User: The target is the DUF5648 domain-containing protein from Olsenella porci.

Target sequence: MFRLYNPNSGEHFYTNNAAERDHLVSVGWKSEGTGWTAPKTSKTPVYRLYNPNAGDHHYTTSAYERDSLVKAGWRDEGIGWYSDDAKGAPVYREYNPNATSGAHNFTTNKAEDEHLASVGWNQEGIAWYGVKR

Starting binder sequence: MSDREVGDKYVRESQRIDRMFRRARSRRELRRAARALRRMKRDMTREFRRRGMDSNLRRGLIAVLEGLKRKVMQ

The predicted pose of the binder on its target:
């Protein structure tokens, strides 16, 4: 999984598509390397949604949230990746209550999760799992 | 009400406010839509917290409307 950072908006964007990563880099995003390894498939999809009113993204394992956000005006971008059903490596979610965009972060690095909390982000627990590598 | 029914209520309210912004033809109508959004954010946040509901849906509903508000009020 690749994480990209937009220095103009503060958004962290996640994809396993290298062509998407390379395109975003070509238009000014910063590649922040690989965040975790997703299994090829599982019983737990992670859905990606796009907000056409702001250009921001949302990620969820909940089909109810996906369907609800689509009703509210988000664009369904399908299954982005899968969570590891064997629960190999927790991926933590953090939220920045002070951001107008790019308000979420996902990391397997517990030290990063704790650091973000120390600078004012809300720790929101485990969002999904990567494979243990 | 179940947590699912609470979520559905605010999805419907968000659709209503979306329509208010898109149909607004005056500054007064835009202000009315903005007030409705402020009220929805307050009520939804309080209710979700009281019930221990996950914040992810609530934030998504707020973000899409805040983006729309920014587009139409600029």
């Amino acid at each position: 999984m690749f994480r990209l950072y937009n220095p103009n908006s503060g958004e962290h964007f996640y994809t396993n598509n290298a062509a998407e990563r390379d395109h975003l880099v070509s238009v000014g995003w910063k590649s922040e390397g690989t965040g975790w390894t997703a299994p090829k498939t599982s019983k737990t999809p992670v859905y990606r949604l796009y907000n056409p009113n702001a250009g921001d993204h949302h990620y969820t394992t909940s089909a109810y949230e996906r369907d609800s956000l689509v009703k509210a005006g988000w664009r369904d971008e399908g299954i982005g990746w899968y969570s590891d059903d064997a629960k190999g490596a927790p991926v933590y979610r953090e939220y920045n209550p002070n951001a107008t965009s790019g308000a979420h972060n996902f990391t397997t690095n517990k030290a990063e999760d704790e650091h973000l909390a120390s600078v004012g982000w809300n720790q929101e627990g485990i969002a999904w799992y990567g494979v243990k590598r | 009400m179940s947590d699912r029914e609470v979520g559905d209520k605010y999805v419907r309210e968000s659709q209503r406010i979306d329509r208010m912004f898109r149909r607004a033809r005056s500054r007064r109508e835009l202000r009315r839509a903005a007030r409705a959004l402020r009220r929805m954010k307050r009520d939804m946040t309080r209710e979700f917290r009281r019930r221990g509901m996950d914040s992810n849906l609530r934030r998504g509903l707020i973000a899409v409307l805040e983006g729309l508000k920014r587009k139409v009020m600029q």

Every structure and binding verdict here is a prediction from a modelled interface, not a measurement.

With the starting binder as the reference, what do L57S and R59A do?

Model: Predicted affinity falls sharply. In the reference's third helix, Leu57 rests against the target's Glu65 and Leu69, while Arg59 touches its Tyr95 and forms a salt bridge with its Glu124. The mutant cannot be placed reliably, and neither mutation can be singled out.

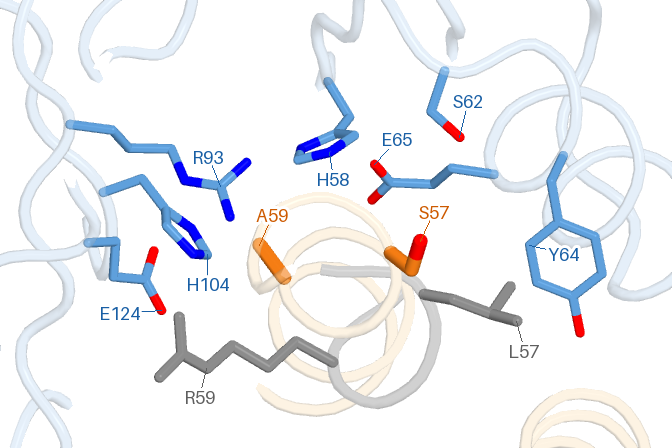
L57S and R59A near the target's Glu65, Arg93 and Glu124, with old side chains gray, new ones orange and target residues blue. In every panel, a dashed line is a polar contact in that particular model; the text goes by what most predictions agree on, which may be fewer bonds.

User: What about S55L with L68G?

Model: This mutant is far less likely to bind, by the model. Leu55 loses serine's hydrogen bond to the target's Glu124 and finds no lasting replacement. Binder position 68 only grazes the target's Asn53 either way, but glycine may weaken the third helix.

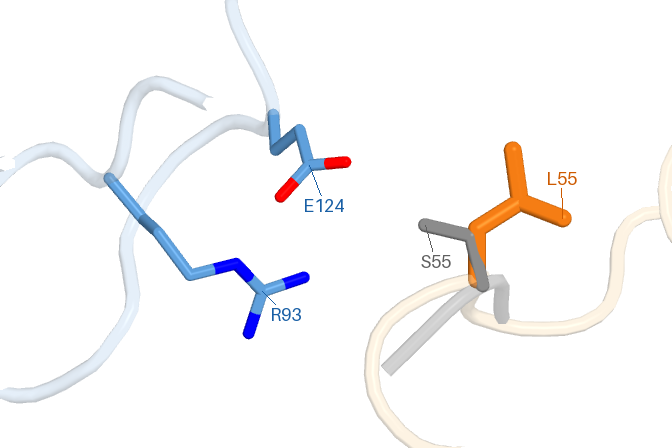
S55L beside the target's Arg93 and Glu124.

User: And S55L with R4I?

Model: The pair underperforms in silico. Ile4, in the first helix, keeps arginine's packing and backbone hydrogen bond with the target's Tyr64, while Leu55 again lacks a steady partner. Suspicion falls on the shared S55L, though it is never tested alone.

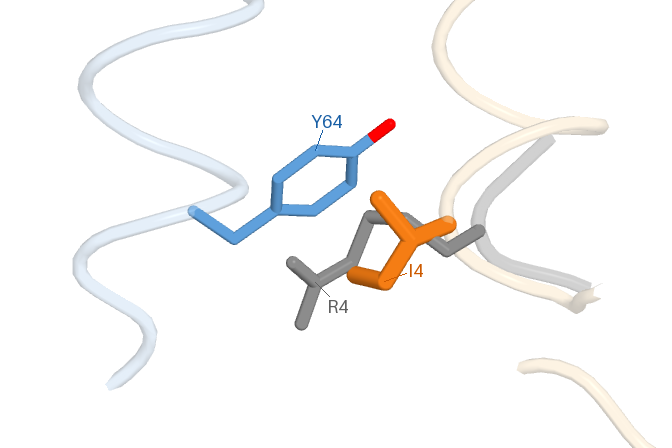
R4I beside the target's Tyr64.

User: How do S55P and V64F fare?

Model: Predicted affinity rises, and this becomes the reference. Like valine, the binder's Phe64 meets the target's Asn53, Ala72, Gly73 and Trp74, but it trades Asn51 for Pro52. Pro55 gives up the hydrogen bond to the target's Glu124, so that bond appears dispensable. The larger ring may fill its site better, and proline suits the start of a helix, but their contributions cannot be separated.

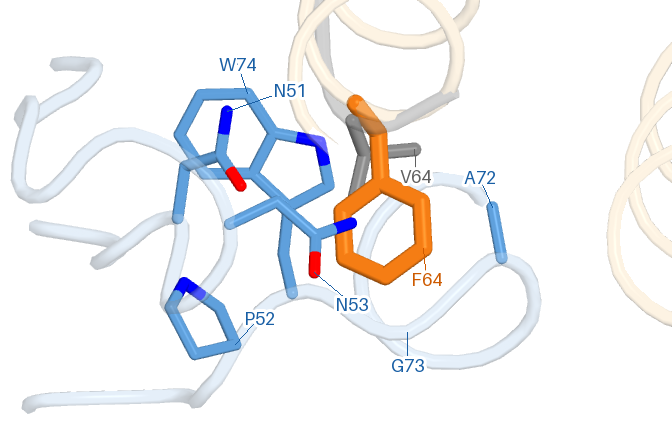
V64F among the target's Pro52, Asn53, Ala72 and Trp74.

User: What does K71R do to the binder?

Model: Predicted affinity holds steady, so the reference stands. Both long, positive side chains lie against the target's Asn53 from the third helix.

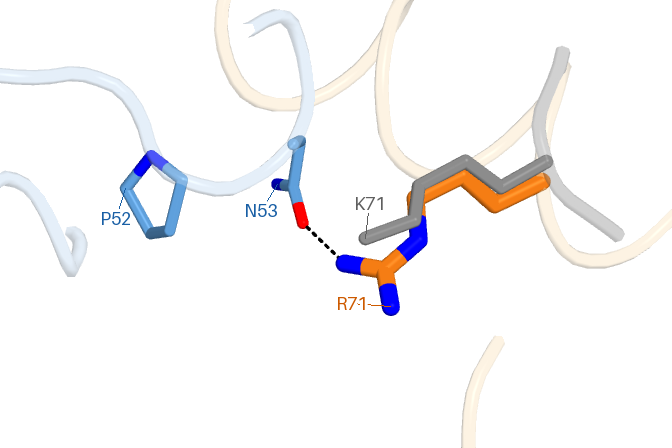
K71R near the target's Pro52 and Asn53.

User: And N56S?

Model: It is predicted to stabilize the complex and is carried forward. The reference's Asn56 hydrogen-bonds to the target's His58, Glu65, Arg93 and His104; serine keeps only the bonds to His58 and Glu65. A smaller polar group may fit this crowded spot with less strain.

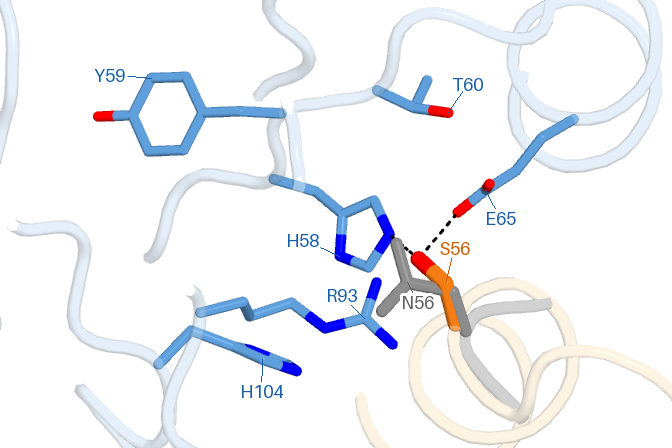
N56S among the target's His58, Glu65, Arg93 and His104.

User: What happens with L61M?

Model: The model finds it about as likely to bind, and Leu61 stays. Leucine sits against the target's Leu69, whereas methionine only brushes Ser68, Leu69 and Ala72. The binder's Ala63 also loses its backbone hydrogen bond to the target's Asn51, at no evident cost.

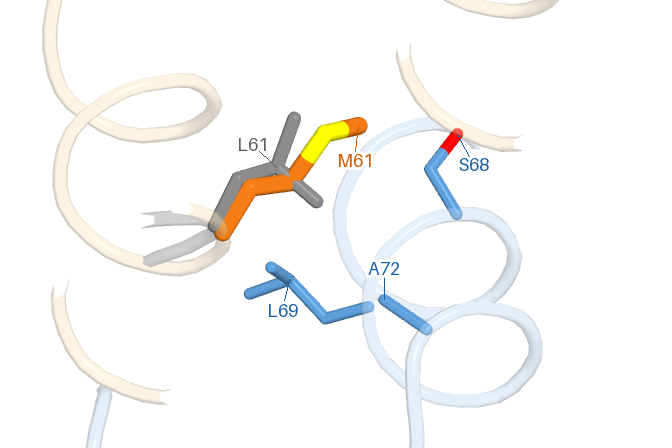
L61M facing the target's Ser68, Leu69 and Ala72.

User: How about R4K with R59F?

Model: Predicted affinity is lower. Lys4 preserves the contacts with the target's Tyr64. Phe59 still touches the target's Tyr95 and His104, but puts a nonpolar ring against Glu124 in place of a salt bridge. That seems the likelier cause, though the mutations come together.

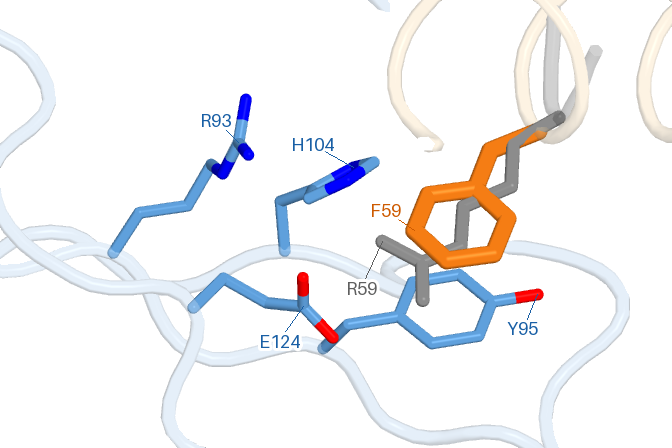
R59F among the target's Arg93, Tyr95, His104 and Glu124.

User: And R59E?

Model: This mutant outperforms the reference in silico and replaces it. Glu59 stays against the target's Tyr95 and His104 and gains a hydrogen bond to His104. Arginine's repulsion with the target's Arg93 disappears, but glutamate now sits near the like-charged Glu124, so charge alone is an incomplete explanation. Elsewhere, the binder's Pro55 settles against the target's Glu124, and its Arg70 against Thr100.

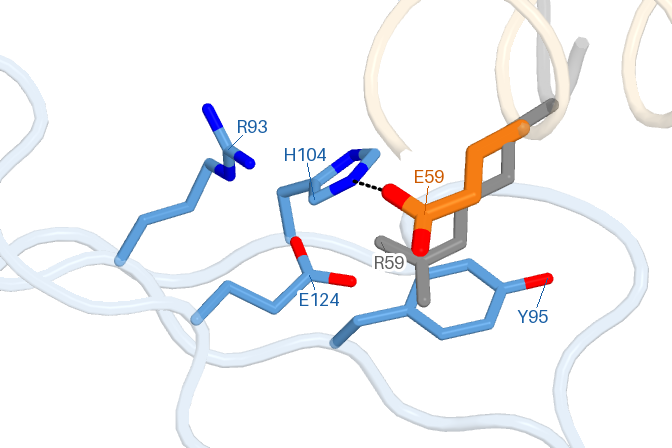
R59E among the target's Arg93, Tyr95, His104 and Glu124.

User: What does L61M do in this background?

Model: Again predicted affinity hardly moves, and leucine remains. Methionine only skims the target's Leu69 and Ala72, while the binder's Val11 and Gln15 gain packing with the target's Lys71.

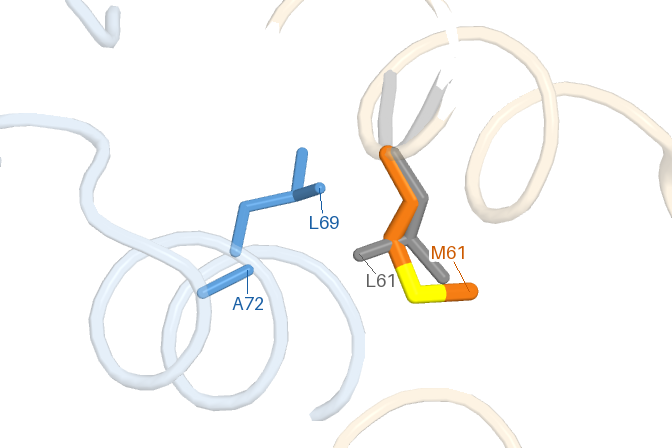
L61M near the target's Leu69 and Ala72.

User: What about L57F?

Model: It performs on a par with the reference in silico and is not kept. The ring retains contact with the target's Glu65 but exchanges Leu69 for Tyr64 and Ser68. Either large hydrophobic side chain seems able to cover this target helix.

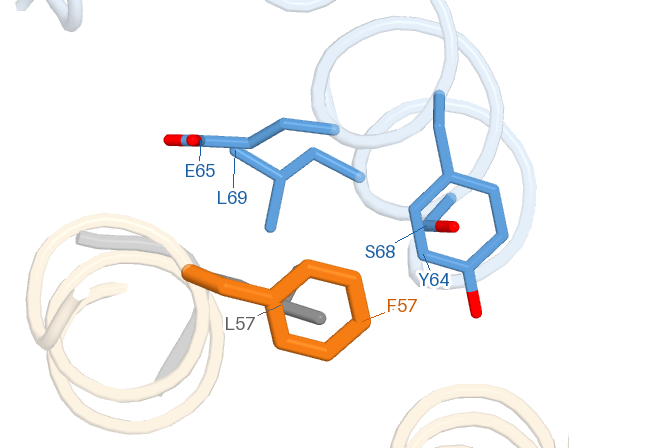
L57F along the target's Tyr64, Glu65, Ser68 and Leu69.

User: And E59I?

Model: It is predicted to destabilize the complex severely. Ile59 still touches the target's Tyr95 and His104 but cannot hydrogen-bond to the histidine. A branched, greasy side chain may suit these polar surroundings poorly.

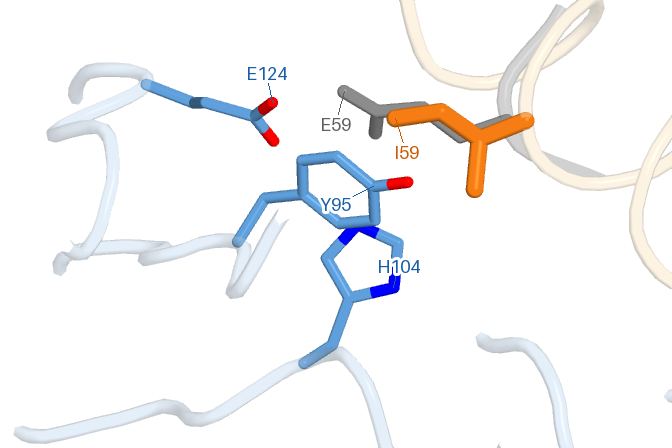
E59I near the target's Tyr95, His104 and Glu124.

User: How does G7I fare?

Model: Predicted affinity is essentially unchanged, so Gly7 stays. Isoleucine leans on the target's Tyr64, which glycine scarcely reaches, but the binder's Arg4 and Asp8 lose their backbone hydrogen bonds with that tyrosine. These effects may cancel.

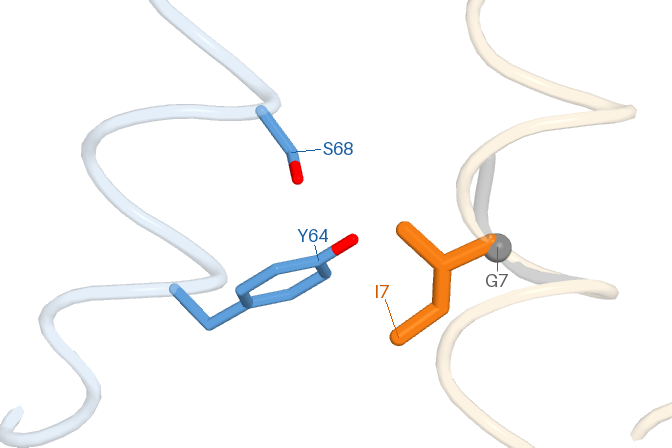
G7I near the target's Tyr64 and Ser68.

User: What about E59A?

Model: By the model, it is no more or less likely to bind, and Glu59 is retained. Alanine touches only the target's Tyr95, shedding both the His104 bond and the repulsion with Glu124. Since that bond is expendable here, isoleucine's penalty more plausibly reflects its shape and nonpolar bulk.

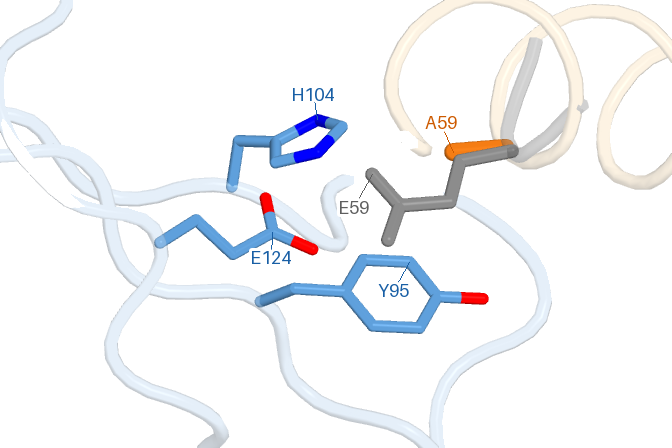
E59A near the target's Tyr95, His104 and Glu124.

User: And F64Y?

Model: The two come out level in silico, leaving the reference in place. The binder's Tyr64 reproduces phenylalanine's contacts, from the target's Pro52 to Trp74, and the hydroxyl finds no new partner.

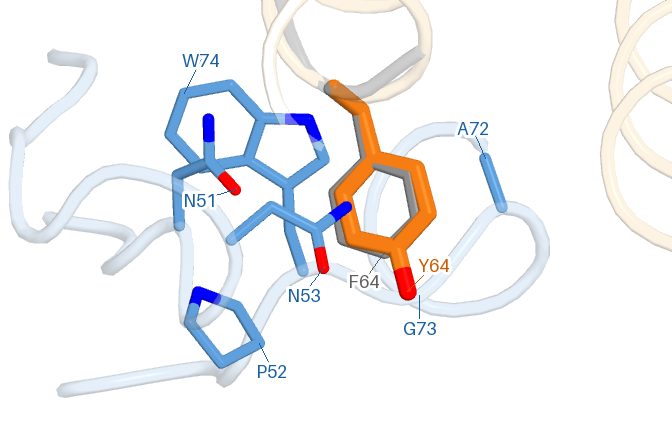
F64Y among the target's Pro52, Asn53, Ala72 and Trp74.

User: What do E66R and R70K do?

Model: Predicted affinity stays about the same, and neither is kept. In the third helix, Arg66 hydrogen-bonds to the backbone of the target's Ala99, where glutamate has no steady partner. Lys70 loses arginine's hydrogen bond and packing with the target's Thr100, so one hold on this loop may substitute for another.

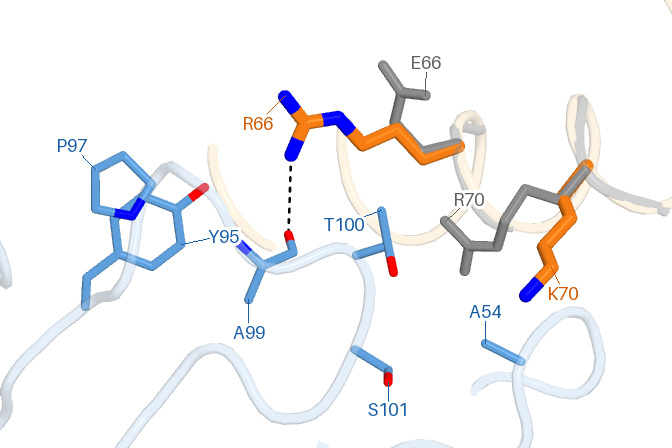
E66R and R70K near the target's Ala99 and Thr100.

User: And F64L?

Model: Predicted affinity is similar, and phenylalanine stays. The binder's Leu64 keeps the backbone hydrogen bond with the target's Asn53 and still meets Ala72, Gly73 and Trp74. It loses packing with Pro52 and Asn53, which suggests that an aromatic ring is optional.

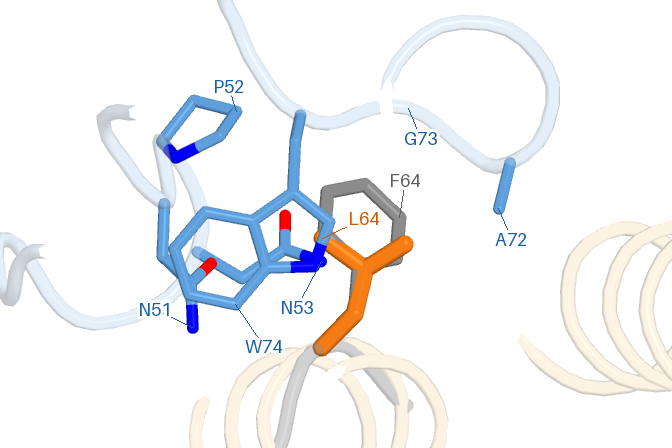
F64L among the target's Pro52, Asn53, Ala72 and Trp74.

User: Which design is best overall, and what does this target want?

Model: The best carries S55P, N56S, R59E and V64F, and its predicted affinity is far higher than the starting binder's.

Its sequence is: MSDREVGDKYVRESQRIDRMFRRARSRRELRRAARALRRMKRDMTREFRRRGMDPSLREGLIAFLEGLKRKVMQ

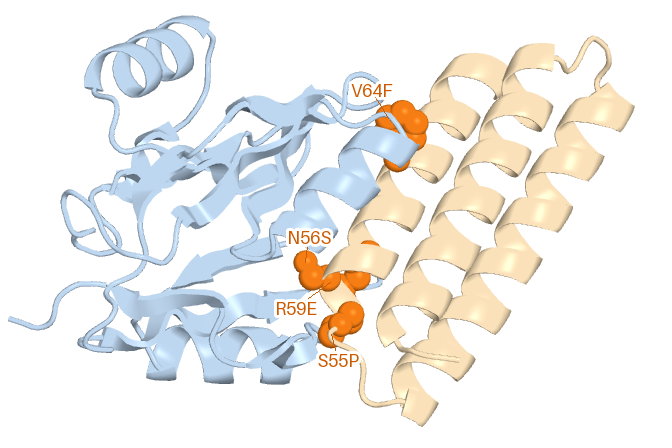
The final complex, with the target pale blue, the binder pale orange and side chains that differ from the start as orange spheres.

The binder's third helix carries most of the modelled interface. The predictions favor a sizeable hydrophobic residue at its position 64, against the target's Ala72, Gly73 and Trp74; phenylalanine, tyrosine and leucine all serve. Binder positions 57 and 61 cover the target helix bearing Glu65 and Leu69, with leucine or phenylalanine at 57 and leucine or methionine at 61.

Toward the target's polar patch, they favor serine over asparagine at binder position 56, bonded to His58 and Glu65, and glutamate or alanine at 59, beside Tyr95. Proline fits at 55, though its evidence is shared with V64F. The first helix adds contacts with the target's Tyr64, Ser68 and Lys71, and extra bulk at binder position 7 brings no predicted gain.

The clearest thing to avoid in the binder is isoleucine at 59, where arginine also trails glutamate. Phenylalanine at 59, leucine at 55, serine at 57 and glycine at 68 are suspect too, although each appears only in paired mutations.